# Fitting a nanobody to a bacterial HicA toxin

The site examined here, on a HicA family toxin from a bacterial type II toxin-antitoxin system, posed a problem of mixed chemistry. Its strands carried greasy methionine, leucine and valine side chains close to arginine, glutamine and histidine, while the neighbouring helix and loops added further charged and polar groups. A binder had to cover the nonpolar surface without burying those groups unpaired. All structures and binding outcomes below were computed, not measured.

Target sequence: MTSRQVRRVLAKAGWRVDRQQGSHVMLVRGDGTGLVVVPDHPGDLRPGTVRAILKQAGLTPDEFNRLRRE

Starting nanobody (VHH): QVKLEESGGGSVQTGGSLRLTCAASGRTSSIIILGWFRQAPGKEREFVSGIAVKFDLTGYADSVKGRFTISRDNAKNTVDLQMNSLKPEDTAIYYCAALVHDRDDDDDEMYYYWGQGTQVTVSS

Structure prediction before any mutation:
């Protein structure tokens, strides 16, 4: 999955971009809770990077895949 | 290689306060977020609070917002978690966590380093 694809799924879970500095996109939830970092670089993110993002977002792989299909 | 050392855990009564400290050492320039997770018995490890160190942006879990305050000392690479108005539901092992993005090696990947954890117990 690319950075854009991951960020699209996170948006469905209520995450929004707060700011970006260099290759790091910072996301917060709409109520100002949480903190997620997504790298912004070309190509697919490594599986370990995706797992770290999901841990930050409090999403299981099943929840993520469900959102991805919507 | 980042090393995380936690201190400040313990037992308090409901309504009490504790202050946790985490010191990061090693390749600290790779740290994106320094903060805290917690794990109660039979539950998944959950985000509590963190600071995006280069952006000075803080985040809190909904369950602790308004009661917990995270702060950091740039000179020492430490973060403190001030926990006020503690409840029995806050009882958990608290882990310092460092999210790193290592782009120096063959792998461009983000991952967590974890502390060993410190027990926080809140009695009624």
């Amino acid at each position: 999955m690319t950075s854009r694809q991951v960020r699209r799924v996170l948006a469905k879970a209520g995450w929004r971009v707060d700011r970006q500095q260099g290759s790091h996109v910072m996301l917060v939830r709409g109520d100002g809770t949480g903190l997620v970092v997504v790298p912004d670089h070309p190509g697919d993110l490594r599986p370990g990077t995706v797992r770290a993002i999901l841990k930050q977002a409090g999403l299981t792989p099943d929840e993520f895949n469900r959102l991805r299909r919507e | 290689q980042v090393k995380l050392e936690e201190s400040g855990g313990g037992s308090v009564q409901t309504g009490g306060s504790l202050r946790l400290t985490c010191a990061a050492s090693g390749r600290t320039s790779s740290i994106i977020i320094l903060g805290w997770f917690r794990q109660a018995p039979g539950k998944e490890r959950e985000f509590v609070s963190g600071i995006a160190v280069k952006f000075d942006l803080t985040g809190y879990a909904d369950s602790v917002k308004g009661r917990f305050t995270i702060s950091r000392d740039n000179a020492k690479n430490t973060v403190d978690l001030q926990m006020n108005s503690l409840k029995p539901e806050d009882t958990a092992i608290y882990y310092c966590a460092a999210l790193v993005h290592d782009r120096d090696d063959d792998d461009d990947e983000m991952y967590y380093y974890w502390g060993q954890g410190t027990q926080v117990t809140v009695s009624s």

Residues are numbered sequentially along each chain, not by an antibody scheme. Each design was made from the best one so far, its parent, and compared with it. Every change was made in the nanobody, and toxin residues are marked as the target's.

## S29D, K54E and L57V

Together, S29D, K54E and L57V raised predicted affinity. In CDR2, K54 had only grazed target Q21, whereas E54 lay against it and hydrogen-bonded to target H24. The shorter V57 kept contact with target M26 but gave up L35, which the nanobody's A52 now met. Position 29 in CDR1 had no lasting contact before or after. The new hydrogen bond was a plausible source of the gain, although no change was tested alone. This design became the parent.

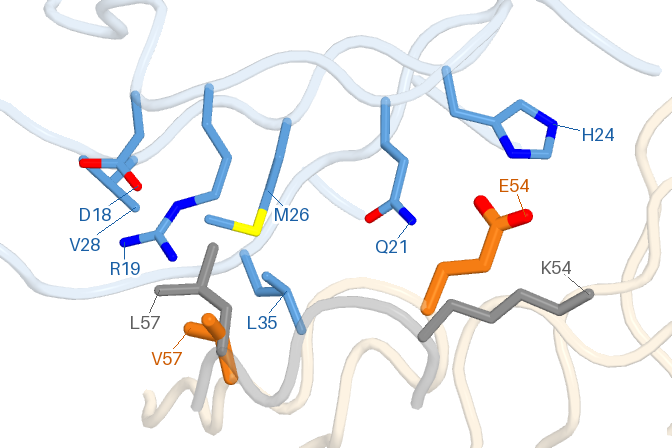
L57V and K54E near target Q21, H24, M26 and L35, with old side chains in gray, new ones in orange and target residues in blue. Each close-up shows one of several predicted models, with close polar atoms joined by dashes; a bond that most other predictions lack is treated as absent in the text.

## I32Y, G50P and Y111L

The design carrying I32Y, G50P and Y111L ranked far lower and could not be placed reliably on the target. I32 in CDR1 had rested against target H24 and V37, while G50 in CDR2 and Y111 in CDR3 only brushed the target. Tyrosine may have crowded position 32, or proline may have distorted the strand at 50.

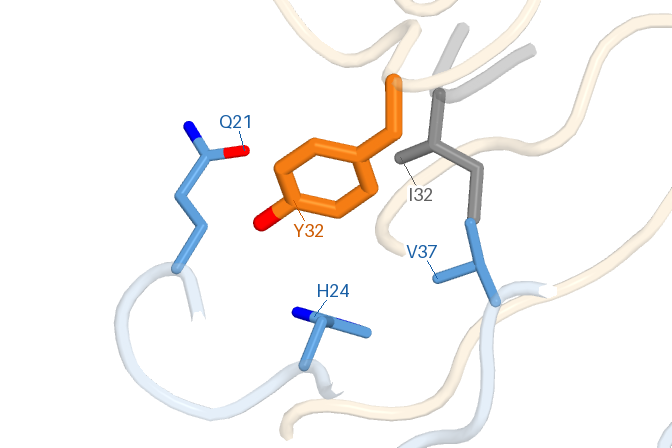
I32Y beside target Q21, H24 and V37.

## F55I and Y112E

Predicted affinity fell steeply with F55I and Y112E, and no dependable complex emerged. F55 in CDR2 had spread across target R19, Q20, Q21, H24 and M26, and Y112 in CDR3 had covered A52, K55 and Q56 on the target's helix. Both broad rings were removed at once, so the loss could not be assigned to either.

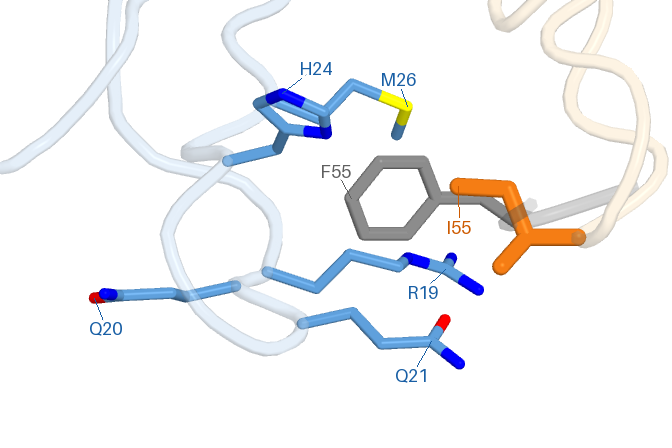
F55I, laid onto the parent's pose, with target R19, Q20, Q21, H24 and M26.

## F55D

F55D alone was predicted to destabilize the complex severely. The aspartate formed a salt bridge with target R19 and a hydrogen bond to Q21, but the ring's broad coverage disappeared. E54 also lost its bond to target H24, and V57 left target M26. Exposed polar pairs compete with water, and these apparently could not repay the loss of buried surface.

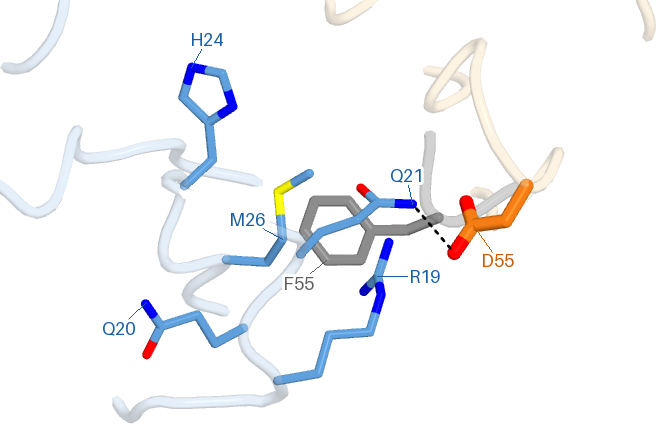
F55D among target R19, Q20, Q21, H24 and M26.

## I32H, F55Y and D106Y

With I32H, F55Y and D106Y, computed binding dropped sharply and the docking became uncertain. Histidine put a polar ring where I32 had met target H24 and V37, and tyrosine added a hydroxyl to the closely surrounded F55. D106 in CDR3 had scarcely reached target R46. The first two changes looked more disruptive, but neither was isolated.

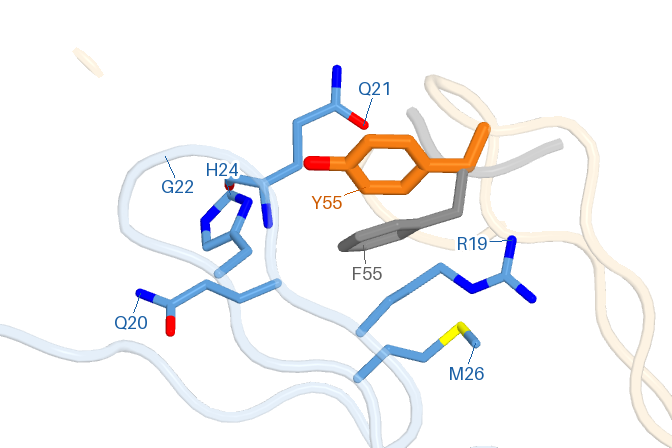
F55Y, laid onto the parent's pose, near target R19, Q21, G22, H24 and M26.

## A52V, H101Y and D108N

Combining A52V, H101Y and D108N gave a far lower rank and no trustworthy binding geometry. The nanobody's A52 had touched target L35, while H101 in CDR3 had hydrogen-bonded to target H24 and leaned on P39. D108 had skimmed target H41, R46 and T49. Extra bulk at 52 or 101, or the lost charge near an arginine, could each have contributed.

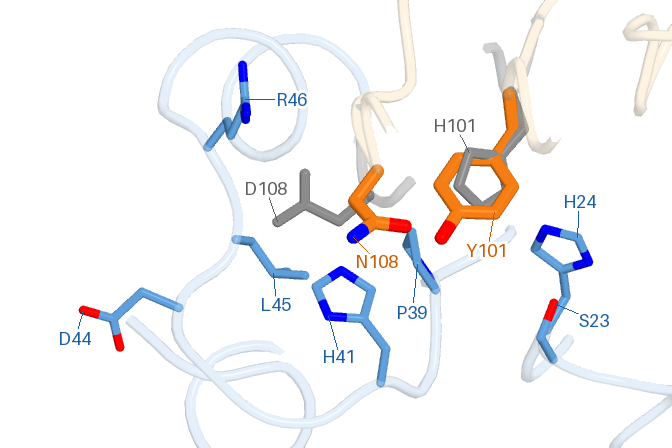
H101Y and D108N with target S23, H24, P39, H41 and R46.

## G50V and D108R

G50V with D108R lowered predicted affinity greatly, leaving the orientation of the complex unresolved. Both original residues had been marginal contacts, so lost interactions explained little. Valine may not have fitted the space beside target L35, and arginine brought a positive charge toward target R46, where repulsion would be expected.

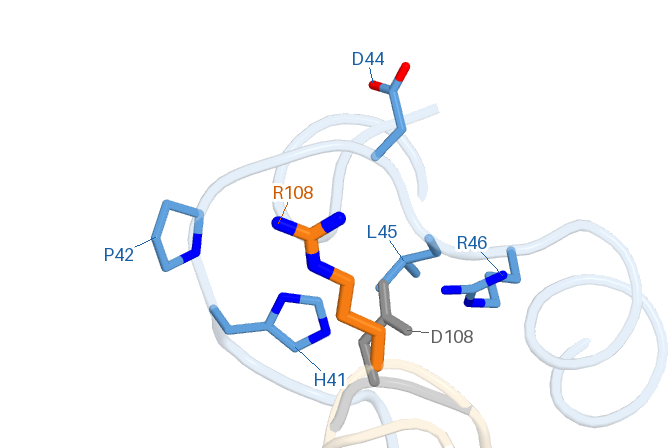
D108R near target H41, P42, D44, L45 and R46.

## I33M

The single change I33M sent computed binding far down. I33 in CDR1 had sat against target L35 and V37; methionine kept L35 but exchanged V37 for Q56. The bond from E54 to target H24 and the contact of F55 with target R19 were also lost. Hydrophobicity alone was evidently insufficient, and the longer, unbranched chain seemed to unsettle CDR2.

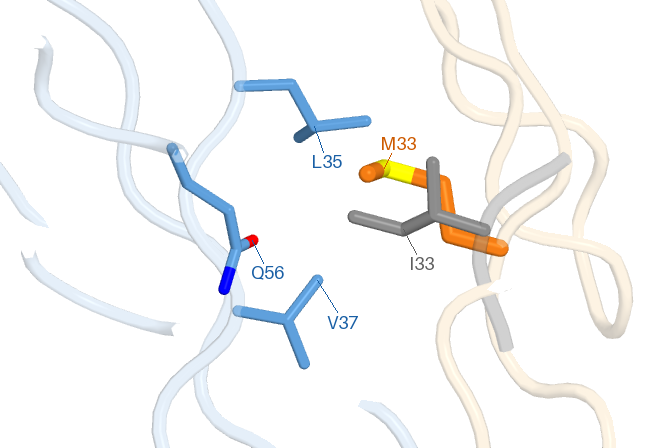
I33M with target L35, V37 and Q56.

## E54K, F55D and Y112F

A design with E54K, F55D and Y112F ranked far below the parent. The restored K54 hardly reached target Q21 and made no bond to H24, while D55 again traded broad coverage for polar links to target R19 and Q21. F112 retained the tyrosine's helix contacts. F55D had been very costly alone and could have accounted for the result.

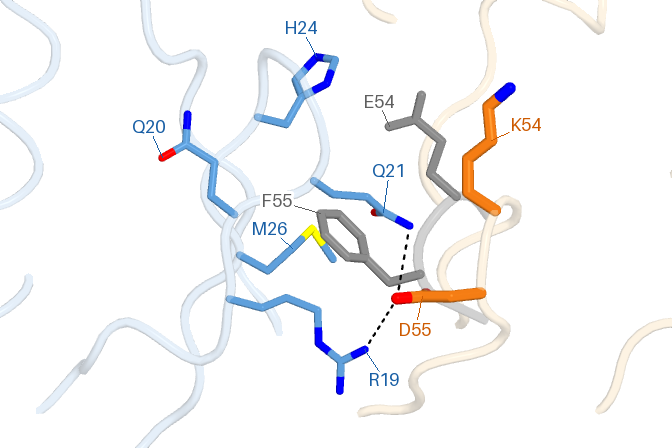
F55D and E54K beside target R19, Q20, Q21, H24 and M26.

## I33V and E54D

Pairing I33V with E54D caused a large fall in predicted affinity. V33 preserved the contacts with target L35 and V37. D54 kept the negative charge but, being a methylene shorter, lost the hydrogen bond to target H24 and most of its contact with Q21. This suggested that position 54 needed reach as well as charge.

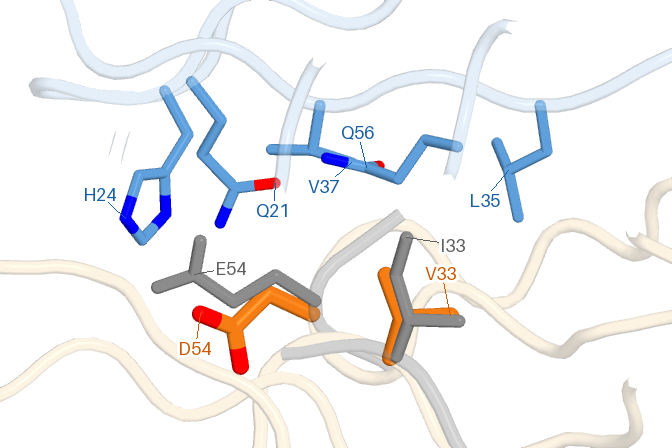
I33V and E54D with target Q21, H24, L35, V37 and Q56.

## Y112F

On its own, Y112F was predicted to stabilize the complex. The ring still covered target A52, K55 and Q56, and nearby M110 shifted from target I53 to V37. The contacts did not clearly explain the gain, though removing a hydroxyl may have reduced the cost of shedding water at the helix. F112 was carried forward in the new parent.

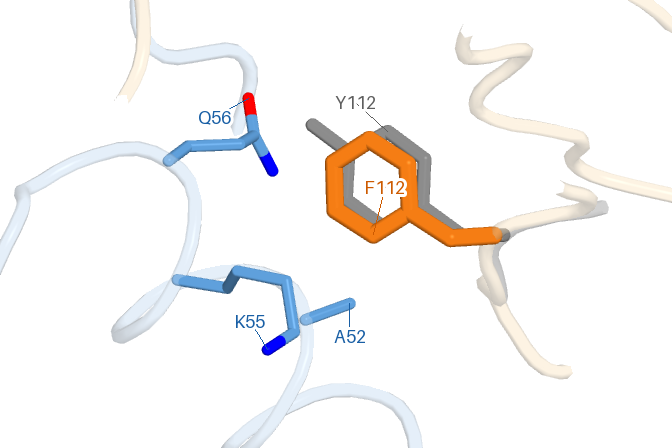
Y112F against target A52, K55 and Q56.

## R103Y and F112L

Computed binding went down markedly after R103Y and F112L. R103 in CDR3 had hydrogen-bonded to target S23, whereas tyrosine merely grazed H24. Leucine held only K55 on the target's helix, and the framework residues F37 and W114 lost their contacts with that lysine. The design thus gave up both a polar link and much of its helix coverage.

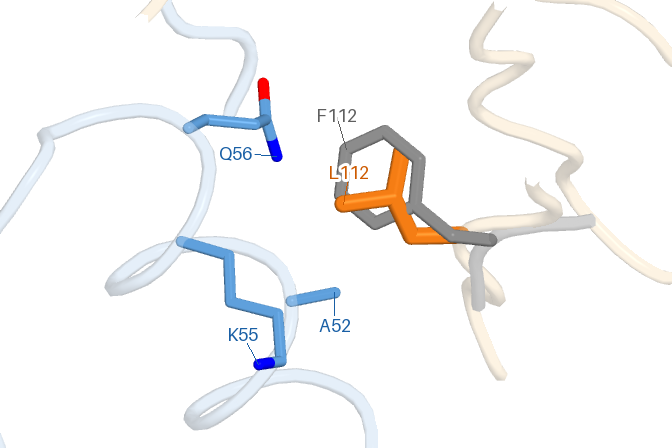
F112L with target A52, K55 and Q56.

## Y111D and F112L

Y111D and F112L left predicted affinity about the same, and the parent was retained. Position 111 remained peripheral, and L112 touched target A52 and K55 but not Q56. H101 lost its contacts with target H24 and P39, while M110 gained H24. Leucine could therefore be tolerated at 112, which pointed to R103Y in the preceding loss, unless Y111D was compensating here.

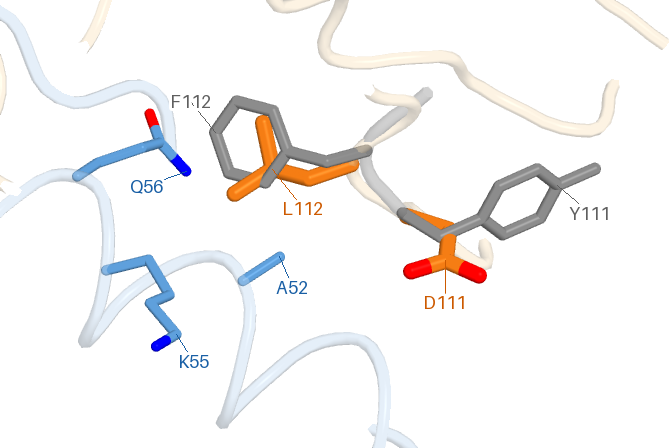
F112L and Y111D near target A52, K55 and Q56.

## F55S and D107S

The design with F55S and D107S ranked much lower. Serine scarcely reached the surface that F55 had covered, and E54 and V57 again lost their links to target H24 and M26, respectively. In CDR3, the salt bridge from D107 to target R46 gave way to a backbone hydrogen bond. The resemblance to F55D suggested that the ring helped seat its neighbours, although the lost charge may also have mattered.

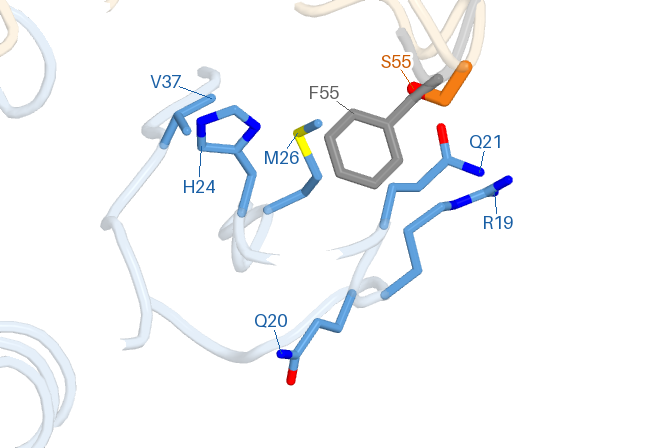
F55S with target R19, Q20, Q21, H24, M26 and V37.

## I33V and G59Q

Predicted affinity rose with I33V and G59Q. V33 again maintained contact with target L35 and V37. G59 in CDR2 had offered almost nothing, but glutamine lay along target M26 and L35 and hydrogen-bonded to the backbone of target G32 and G34. Its methylenes suited the greasy strand and its amide the adjoining loop, making it the likelier contributor. The tolerance of V33 also strengthened the case against E54D. Both changes passed into the new parent.

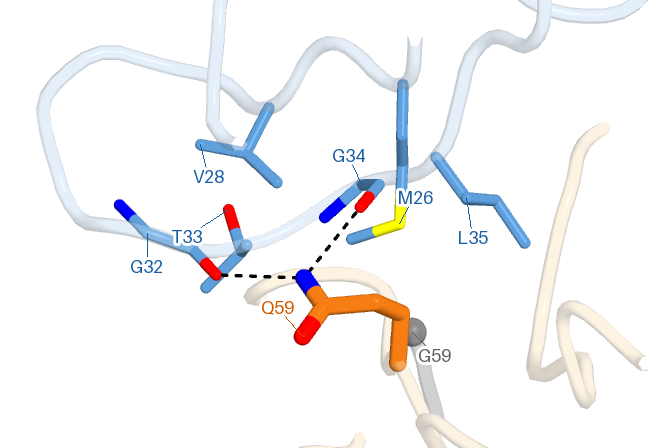
G59Q beside target M26, V28, G32, T33, G34 and L35.

## G50L, E54R and M110V

G50L, E54R and M110V were together predicted to destabilize the complex greatly, and no credible arrangement was found. Leucine added bulk at 50, and arginine reversed the charge that had engaged target H24. Valine shortened M110, which had lain against target P39 and T49 with a backbone hydrogen bond to T49. Any of these could have been responsible.

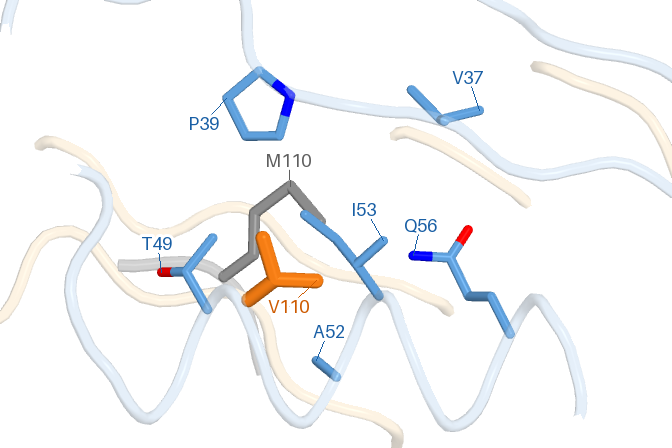
M110V near target V37, P39, T49, A52, I53 and Q56.

## V57W and H101V

After V57W and H101V, the design ranked far lower and its placement was unreliable. V57 had come to rest against target R19 and M26, where tryptophan may have been too large. Valine at 101 could not reproduce the hydrogen bond to target H24, although that bond had been lost once before without an overall penalty.

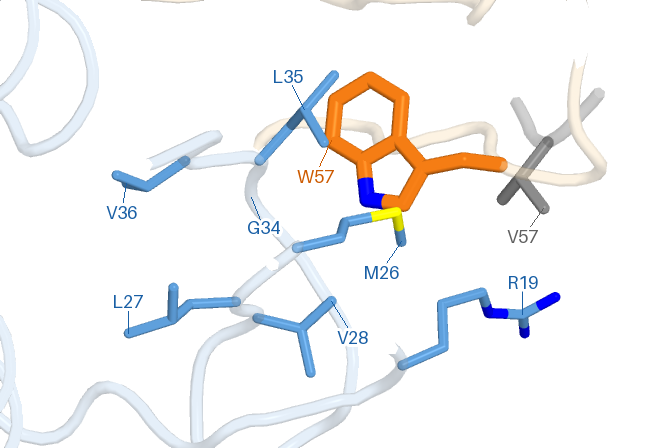
V57W, laid onto the parent's pose, near target R19, M26, V28 and L35.

## V33S

V33S alone lowered computed binding. Serine lost target V37 and only brushed L35, and Q59 slipped off target M26. A new hydrogen bond from R103 to target H24 did not make up the difference. A small hydroxyl side chain was presumably a poor partner for this nonpolar patch.

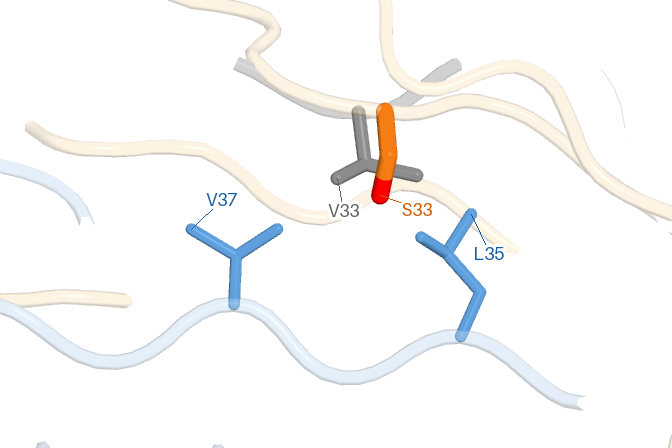
V33S facing target L35 and V37.

## I32V and Y111V

With I32V and Y111V, predicted affinity went up. V32 lost target V37 and only grazed H24, while V111 gave up the tyrosine's faint contact with target A52. The contacts did not explain the improvement; smaller side chains may have let the loops settle more easily. Both changes were kept.

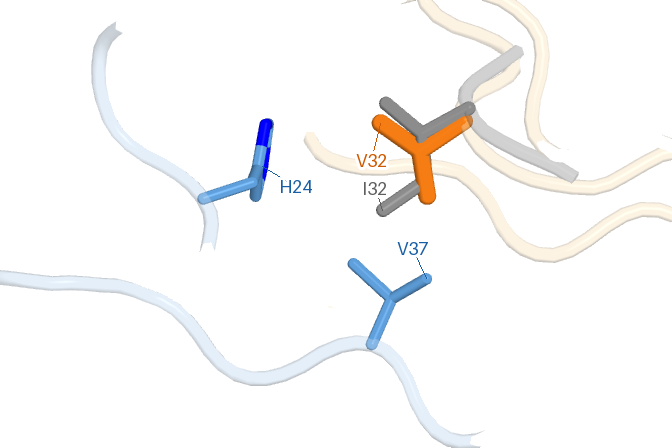
I32V beside target H24 and V37.

## The resulting nanobody

The design with I32V and Y111V was the best overall, ranking far above the start with a confidently predicted interface. It carried S29D, I32V, I33V, K54E, L57V, G59Q, Y111V and Y112F.

Final sequence: QVKLEESGGGSVQTGGSLRLTCAASGRTDSIVVLGWFRQAPGKEREFVSGIAVEFDVTQYADSVKGRFTISRDNAKNTVDLQMNSLKPEDTAIYYCAALVHDRDDDDDEMVFYWGQGTQVTVSS

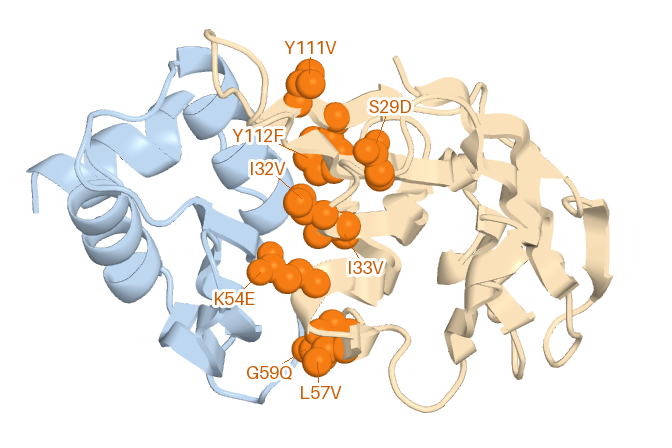
The whole final complex, with the target in pale blue, the nanobody in pale orange and side chains that differ from the start as orange spheres.

## What the target asked of a binder

On the target's strands, the predictions favored phenylalanine at nanobody position 55, spanning the surface from target R19 to M26, and a glutamate at 54 long enough to reach target H24. Position 33 suited a compact, branched hydrophobic residue against target L35 and V37. The best design added a modest valine at 57 and a glutamine at 59 that joined nonpolar contact with hydrogen bonds to the target's loop backbone.

On the target's helix, phenylalanine was preferred to tyrosine at 112, with leucine tolerated in one combination. M110 covered target P39 and T49, and the framework's F37 and W114 met target K55. H101 and R103 supplied hydrogen bonds to target H24 and S23, while E109 lay against target R46, though none of these was changed alone.

The clearest things to avoid were aspartate in place of the ring at 55 and either methionine or serine at 33. Evidence from combined changes also argued against shortening or reversing the charge at 54, replacing G50 or R103, adding bulk at 32 or 57, and placing a positive charge near target R46. Overall, the predictions favored closely fitted nonpolar surfaces bordered by polar groups of the right length.